Target, a DUF2802 domain-containing protein from Mycobacteriaceae: MDRKTRTDNADAERELANMADGVILTRALAGVAEVQVWKLETLSAAGDDIDDHERVEASAELTMSLCTYSKQVKQMVDSGQSLADIAHLTGLEVDELRLAVSYAP

Starting nanobody, numbered sequentially along its chain: QLQLVESGGGLVQPGGSLRLSCEASGFTISIKRMYWYRQAPGKQRELVAFISSNGFTPYADSVKGRFTISRDNAKNTVYLQMNSLRPEDTAIYYCVTDDDGVVGGPKYWGKGTPVTVSS

In silico complex, binder last:
């Protein structure tokens, strides 16, 4: 095994790890956005006023974070990873990952 | 046009279980946030749980550990499994979805299914 083949394999492994980390991070950020959704929907159900700016900001953040997460998952699929491989690397469920891919632009 | 039809409510003794179902038509539930709300007589409506398109499932503190929201995309149906029921869970339970995902915005509501927890 020559040095070039060893270096190419290490580069590929590092790139895959970076993509998996991106999925984990963006999924965590989407979770934060969903917590904000819970807070605002609870206030709305109680009849409390919610500032229009806060509603629009939460809605935009949720949309953007879900889209970003879904794009990160799709990148791994497009790179040749199966949903099972991605689940193994990220600790996420295959069913969730399948939905994320269907959501991606 | 959107329709949400709840079923599975009824009379149950404390400590019992019920499974509510919400069958959706006119849209695909897998791409929407789906909610369960409840309203007891004389009280404000309360958000109980929701399931997001990415599988996130938050719960009200009062039901955490006892209720489980889930969905079956093939049947276009959302469920609420309610275990260890208490008299304070007595309410009309509503299946709900939002229009375009606008937080705190207009919602589509089912007709509701009544749940009574009483000895």
């Amino acid at each position: 095994m020559d040095r070039k083949t060893r270096t190419d394999n290490a580069d590929a492994e590092r790139e895959l790890a970076n993509m998996a980390d991106g999925v984990i991070l963006t999924r965590a950020l989407a979770g934060v956005a969903e917590v904000q959704v819970w807070k605002l929907e609870t206030l709305s159900a109680a009849g409390d006023d919610i500032d229009d700016h806060e509603r629009v900001e939460a809605s935009a953040e949720l949309t953007m974070s879900l889209c970003t997460y879904s794009k990160q998952v799709k990148q791994m699929v497009d790179s040749g990873q199966s949903l099972a491989d991605i689940a193994h690397l990220t600790g996420l469920e295959v069913d969730e990952l399948r939905l994320a891919v269907s959501y991606a632009p | 046009q959107l329709q949400l039809v709840e079923s599975g409510g009824g009379l149950v003794q404390p400590g019992g279980s019920l499974r509510l179902s919400c069958e959706a038509s006119g849209f695909t539930i897998s791409i929407k946030r789906m909610y369960w709300y409840r309203q007891a007589p004389g009280k404000q409506r309360e958000l109980v749980a929701f399931i997001s398109s990415n599988g996130f499932t938050p719960y009200a503190d009062s039901v955490k550990g006892r209720f489980t929201i889930s969905r079956d995309n093939a049947k276009n149906t959302v469920y609420l499994q309610m275990n260890s029921l208490r008299p304070e869970d007595t309410a009309i339970y509503y299946c709900v979805t939002d229009d375009d995902g606008v937080v705190g915005g207009p919602k589509y509501w089912g007709k509701g299914t009544p749940v009574t927890v009483s000895s």

All structures and binding outcomes here are computed predictions, not measurements.

## Round 1

The first substitutions are P58L+V103Y+G105Q. Binder P58 rests on target W38, and G105 grazes target R55. In CDR3, V103 packs against target V37, L40, E41, A58 and S59.

Predicted binding is weaker, and the starting sequence remains the working design. The variant has no reliable placement. Tyrosine may be too large for the valine's site, but its effect is not isolated.

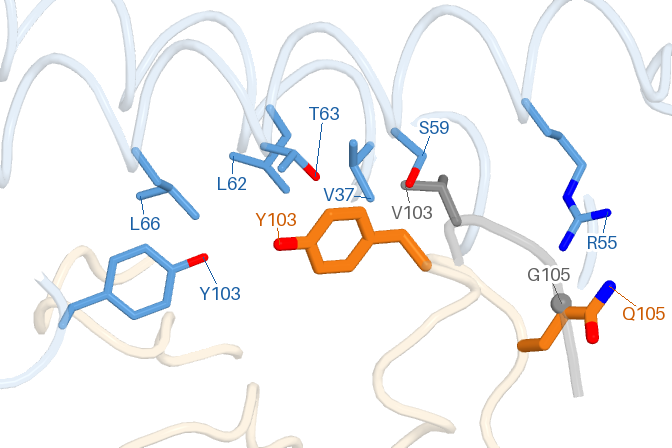
V103Y and G105Q near target V37, R55 and S59, with old side chains gray, new ones orange and target residues blue. Here and below, any dashes link polar atoms that lie close in one sampled model; only those that persist from model to model count as bonds in the text.

## Round 2

R33L+Y59W+V103E replaces the binder's salt bridge partner for target E34, a tyrosine skimming target W38, and the same CDR3 valine.

The calculation disfavors the set and cannot dock it confidently. Losing a charge pair could contribute, as could bringing a carboxylate near target E41.

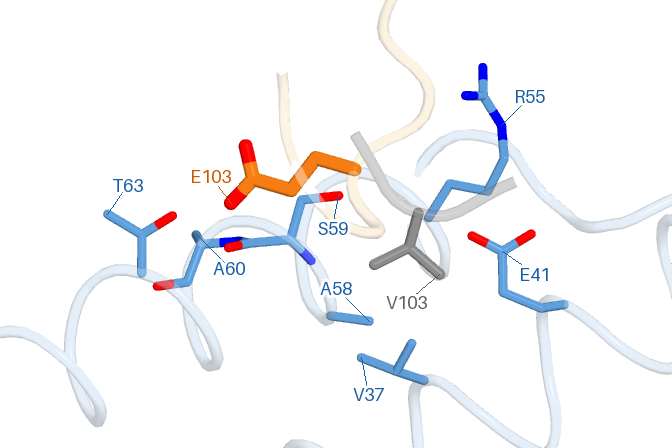
V103E overlaid on the earlier pose, near target V37, E41 and S59.

## Round 3

R33K+S53D+V103P again alters the binder's arginine and valine, along with CDR2 S53, which lightly touches target L66, L99 and Y103.

A predicted loss follows, with no dependable pose. Lysine keeps the charge, but proline may distort the backbone that hydrogen-bonds to target S59.

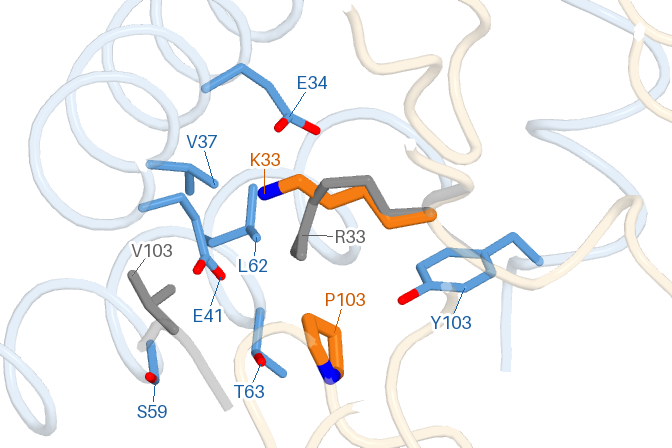
V103P and R33K on the earlier pose, near target E34, V37 and S59.

## Round 4

S30L+G104R changes a CDR1 serine that grazes target L99 and a CDR3 glycine whose backbone hydrogen-bonds to target E41.

Predicted binding is weaker. Without a credible model of the complex, the contacts do not reveal which substitution is responsible.

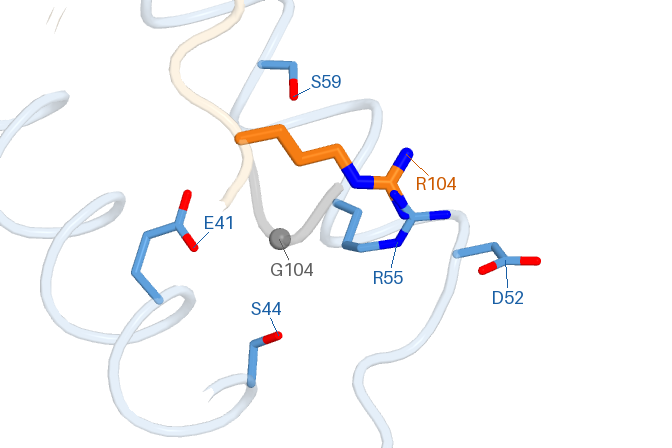
G104R on the earlier pose, near target E41, D52 and R55.

## Round 5

S30G+Y59F+G101T involves binder residues that only brush the target, at L99, W38 and S59 respectively.

The predicted gain is large, and this becomes the working design. The new residues remain peripheral, with T101 skimming target S59, L62 and T63. Elsewhere, binder S52 now packs against target E34, and S53 and N54 gain backbone hydrogen bonds to target Y103, while framework Q44 loses its packing against target A46. CDR2 may be seating better, though no single substitution can take the credit.

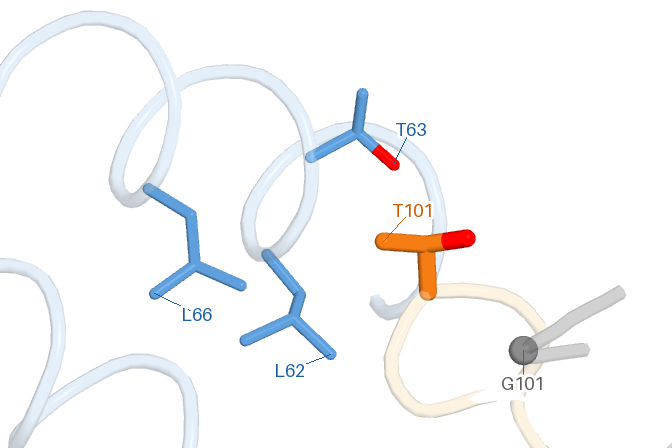
G101T beside target L62, T63 and L66.

## Round 6

Next is F50V+V103Y+G104E. Binder F50 lies against target V37 and W38, V103 sits among target V37, L40, R55, A58 and S59, and G104 bonds to target E41.

The set is strongly disfavored by the calculation, and its placement is uncertain. Crowding at binder position 103 and repulsion between the new glutamate and target E41 are both plausible.

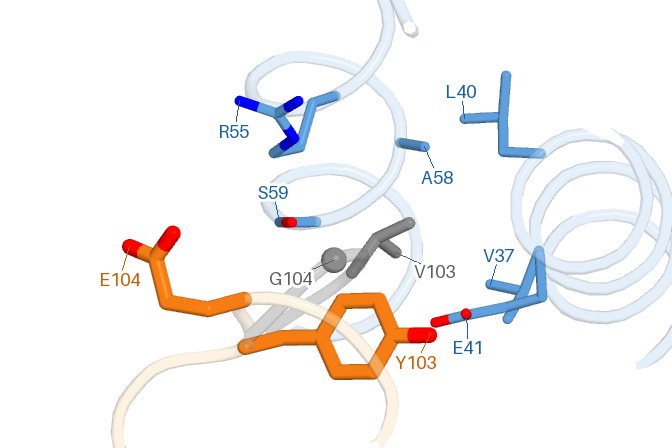
V103Y and G104E on the earlier pose, near target L40, E41 and R55.

## Round 7

N54D+P58Y+F59Y lies wholly in CDR2. N54 contacts target L66 and makes backbone hydrogen bonds to target R27 and Y103. P58 meets target W38, which F59 only grazes.

Predicted binding is much weaker, with no settled pose. Aspartate may be poorly suited to the neighborhood of target E34 and E96, and replacing proline may alter the backbone.

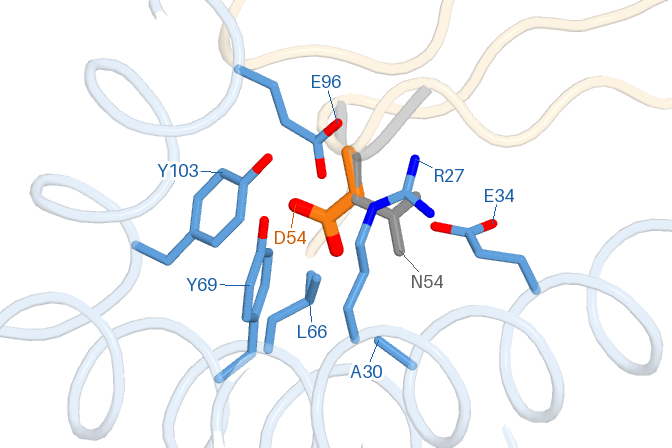
N54D on the earlier pose, among target R27, E34 and E96.

## Round 8

In S53K+G104L, the binder's serine starts out packed against and hydrogen-bonded to target Y103, and its glycine bonded to target E41.

The result is a large predicted loss. Both side chains grow, but no reliable pose shows whether bulk is the cause.

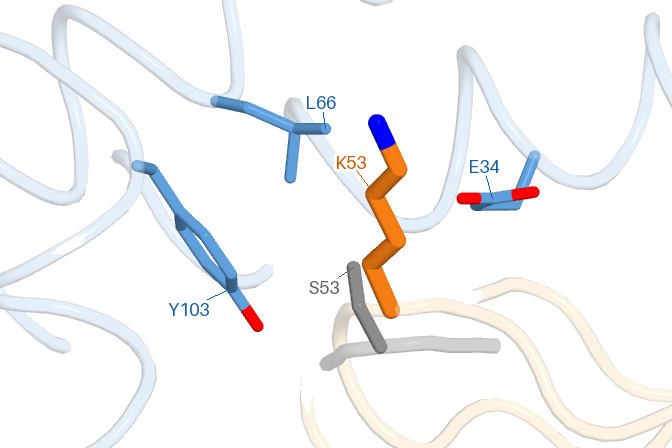
S53K on the earlier pose, near target E34, L66 and Y103.

## Round 9

N54T+F56R replaces the binder asparagine bridging target R27 and Y103, and the phenylalanine lying against target E34 and V35.

The calculation strongly disfavors the pair and leaves the binding mode unresolved. Arginine might complement target E34 in charge, yet it probably replaces the ring's nonpolar packing poorly. Threonine may share the blame.

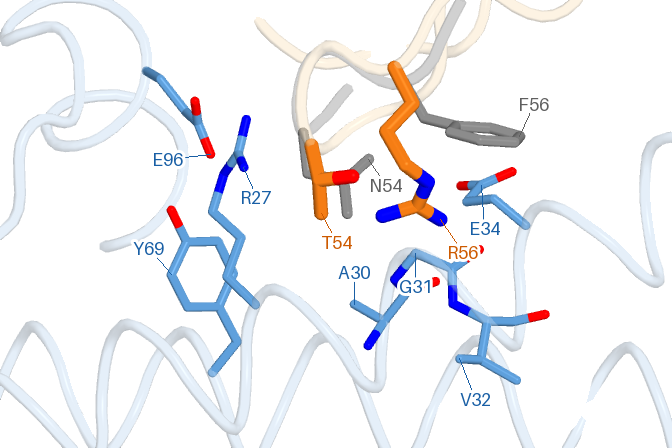
N54T and F56R on the earlier pose, near target R27, G31 and E34.

## Round 10

N54I+F59Y changes that same asparagine, whose packing partner is target L66, and restores the binder's tyrosine at the edge of target W38.

Predicted binding is stronger, and both substitutions enter the working design. Binder I54 keeps the backbone bond to target R27 and trades target L66 and Y103 for packing against A30, E34 and Y69. Binder Y59 remains marginal, so isoleucine's nonpolar fit is the likelier explanation, although it is not tested alone.

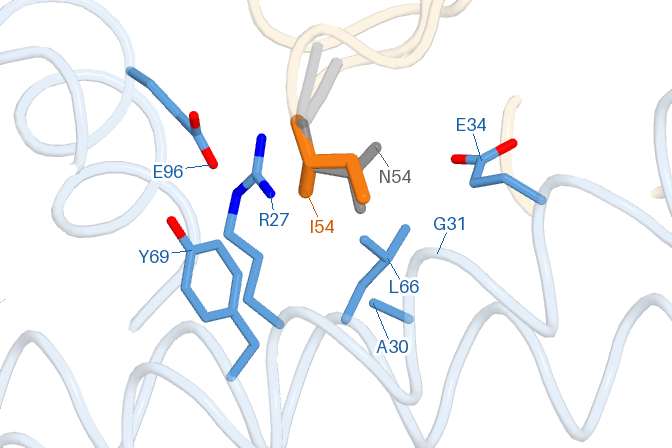
N54I among target R27, A30, E34 and Y69.

## Round 11

Y59W+D100G enlarges the binder ring skimming target W38 and removes a CDR3 aspartate with no steady target contact.

A large predicted loss results, without a trustworthy pose. The old contacts do not explain it, though glycine might loosen CDR3.

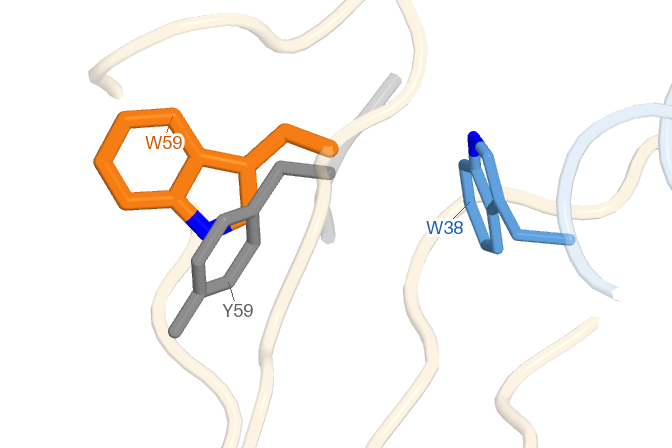
Y59W beside target W38.

## Round 12

In I31T+S53K+G104L, CDR1 I31 initially brushes target S102 and Y103, while binder S53 and G104 hydrogen-bond to target Y103 and E41 respectively.

Predicted binding is far weaker, and docking is inconclusive. This echoes round 8, suggesting that I31T is not needed to explain the loss.

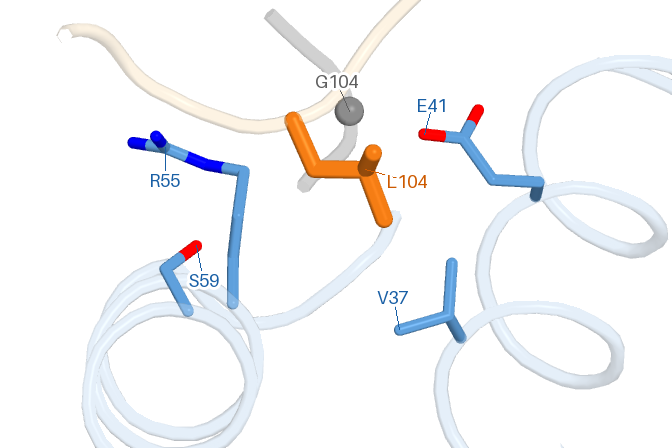
G104L on the earlier pose, near target E41, R55 and S59.

## Round 13

F50M+S53K exchanges the binder ring covering target V37 and W38 and the serine bonded to target Y103.

Predicted binding is essentially unchanged, and neither substitution is kept. M50 retains only target W38, while K53 lies against target Y103 with a backbone hydrogen bond. Binder R33 switches its salt bridge from target E34 to E41. These exchanges appear to balance.

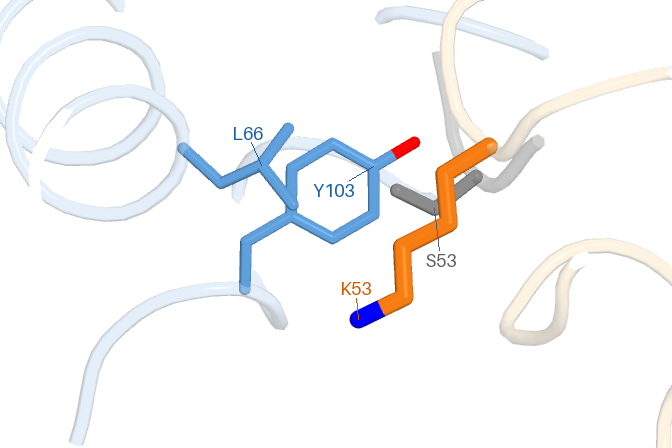
S53K beside target L66 and Y103.

## Round 14

S52N+T101Y+V103D comes next. Binder S52 contacts target E34, T101 grazes target S59 and T63, and V103 occupies the patch around target V37, L40 and A58.

The calculation strongly disfavors the variant and finds no convincing placement. Aspartate probably pays a price for burying its charge near target E41, although the two larger side chains could also interfere.

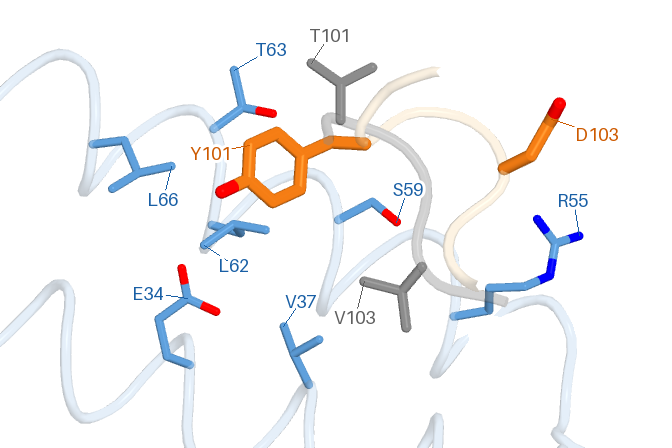
V103D and T101Y on the earlier pose, near target V37, S59 and T63.

## Round 15

F56Y+Y59A+D98F alters the binder ring on target E34 and V35, the tyrosine bordering target W38, and an aspartate close to the like-charged target E41.

The predicted loss is large, with no dependable structure. Any relief of repulsion seems to be outweighed, but the contacts cannot say by what.

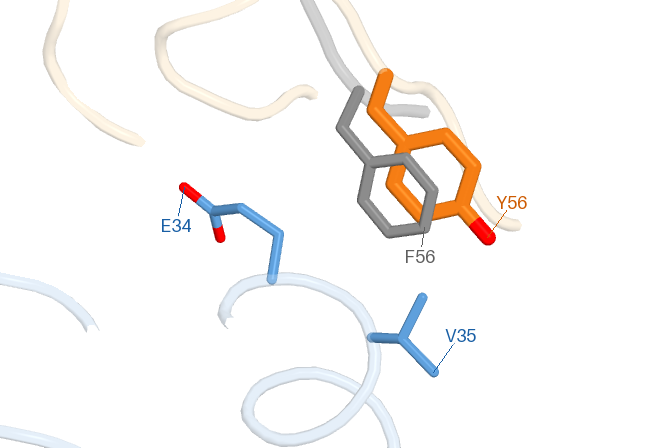
F56Y on the earlier pose, beside target E34 and V35.

## Round 16

The substitutions are I54T+F56W+V102L. Binder I54 nestles against target A30, E34 and Y69, F56 covers target E34 and V35, and V102 just reaches target S59.

Predicted binding is much weaker, and the pose is uncertain. Threonine offers less nonpolar surface than isoleucine, and tryptophan may not fit the phenylalanine's space.

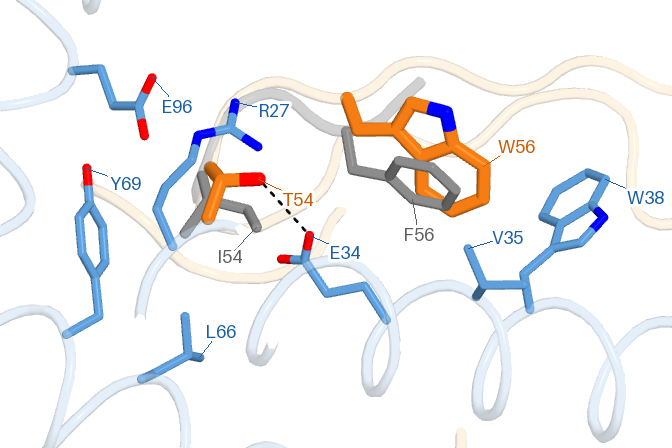
I54T and F56W near target E34, V35 and Y69.

## Round 17

F50M+G104L replaces the binder ring on target V37 and W38 and the glycine bonded to target E41.

The calculation shows no clear preference, so the working design stands. L104 keeps the backbone bond and packs against target L40, E41, S44, I50 and R55. However, M50 loses target V37, and binder R33 loses its salt bridge to target E34, perhaps cancelling the benefit. G104L and S53K are thus each tolerated alongside F50M, though disfavored together without it.

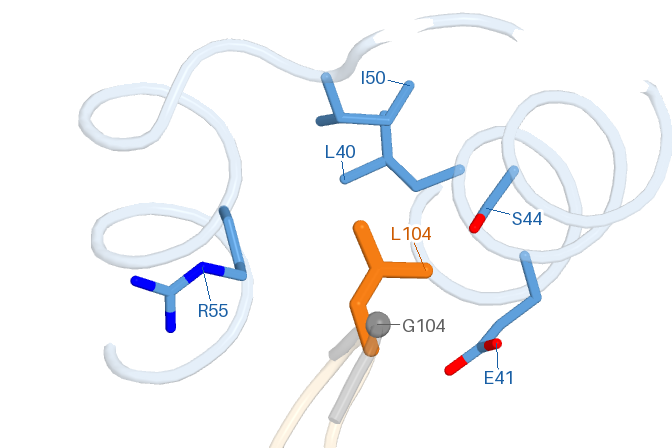
G104L among target L40, E41, S44, I50 and R55.

## Round 18

Y35T+Y59I removes two binder tyrosines. Y35 packs against and hydrogen-bonds to target E41, whereas Y59 only skims target W38.

Predicted binding is weaker. T35 makes no steady contact, and I59 stays peripheral. Threonine is probably too short to reach target E41, and new packing by binder L47, A60 and V103 against target T42, W38 and R55 respectively does not compensate.

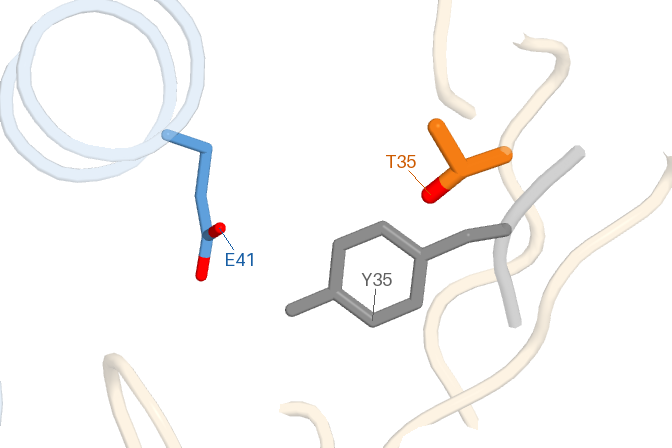
Y35T near target E41.

## Round 19

F56W+P58Y+V103E changes the binder's phenylalanine on target E34 and V35, its proline on target W38, and its valine on the patch around target L40.

The set brings a large predicted loss and cannot be placed reliably. Charge at binder position 103 is again suspect, as is the extra bulk in CDR2.

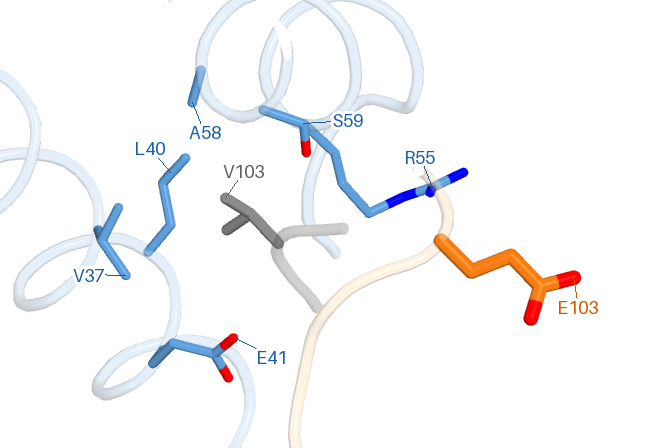
V103E on the earlier pose, near target V37, L40 and E41.

## The resulting design

The best design overall, from round 10, is: QLQLVESGGGLVQPGGSLRLSCEASGFTIGIKRMYWYRQAPGKQRELVAFISSIGFTPYADSVKGRFTISRDNAKNTVYLQMNSLRPEDTAIYYCVTDDDTVVGGPKYWGKGTPVTVSS

It differs from the start by S30G+N54I+G101T. Its predicted binding is much stronger, although the modeled interface is only moderately confident.

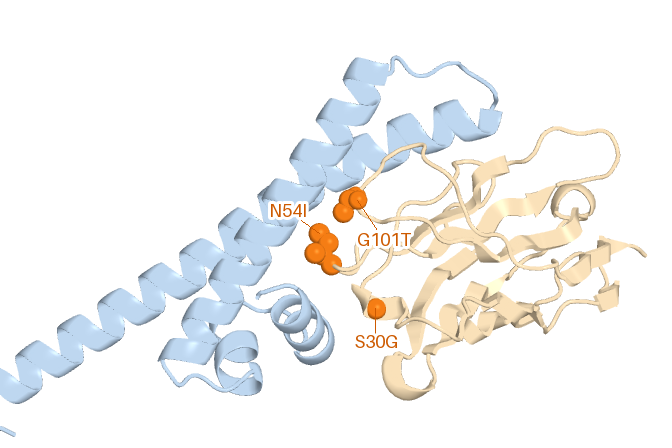
The final complex, with the target pale blue, the binder pale orange and side chains that differ from the start as orange spheres.

## What the target wants

The predictions favor nonpolar packing along the target's helices, with polar partners for its glutamates. Binder L47, F50 and P58 surround target W38, F56 covers target E34 and V35, and a compact, uncharged V103 sits against target V37, L40 and A58. Target E41 takes hydrogen bonds from binder Y35 and the G104 backbone, plus a salt bridge from K107. In CDR2, the calculation favors the design with a branched, nonpolar I54 near target A30 and Y69, and with S53 bonded to target Y103.

The salt bridge from binder R33 to target E34 appears dispensable when other contacts replace it. Methionine is tolerated at binder position 50 with either K53 or L104, without predicted gain.

The predictions argue against charge, an aromatic ring or proline at binder position 103, replacing F56 or P58, shortening Y35, aspartate or threonine at 54, and pairing K53 with L104. Every round combines substitutions, so these preferences at individual positions remain inferences.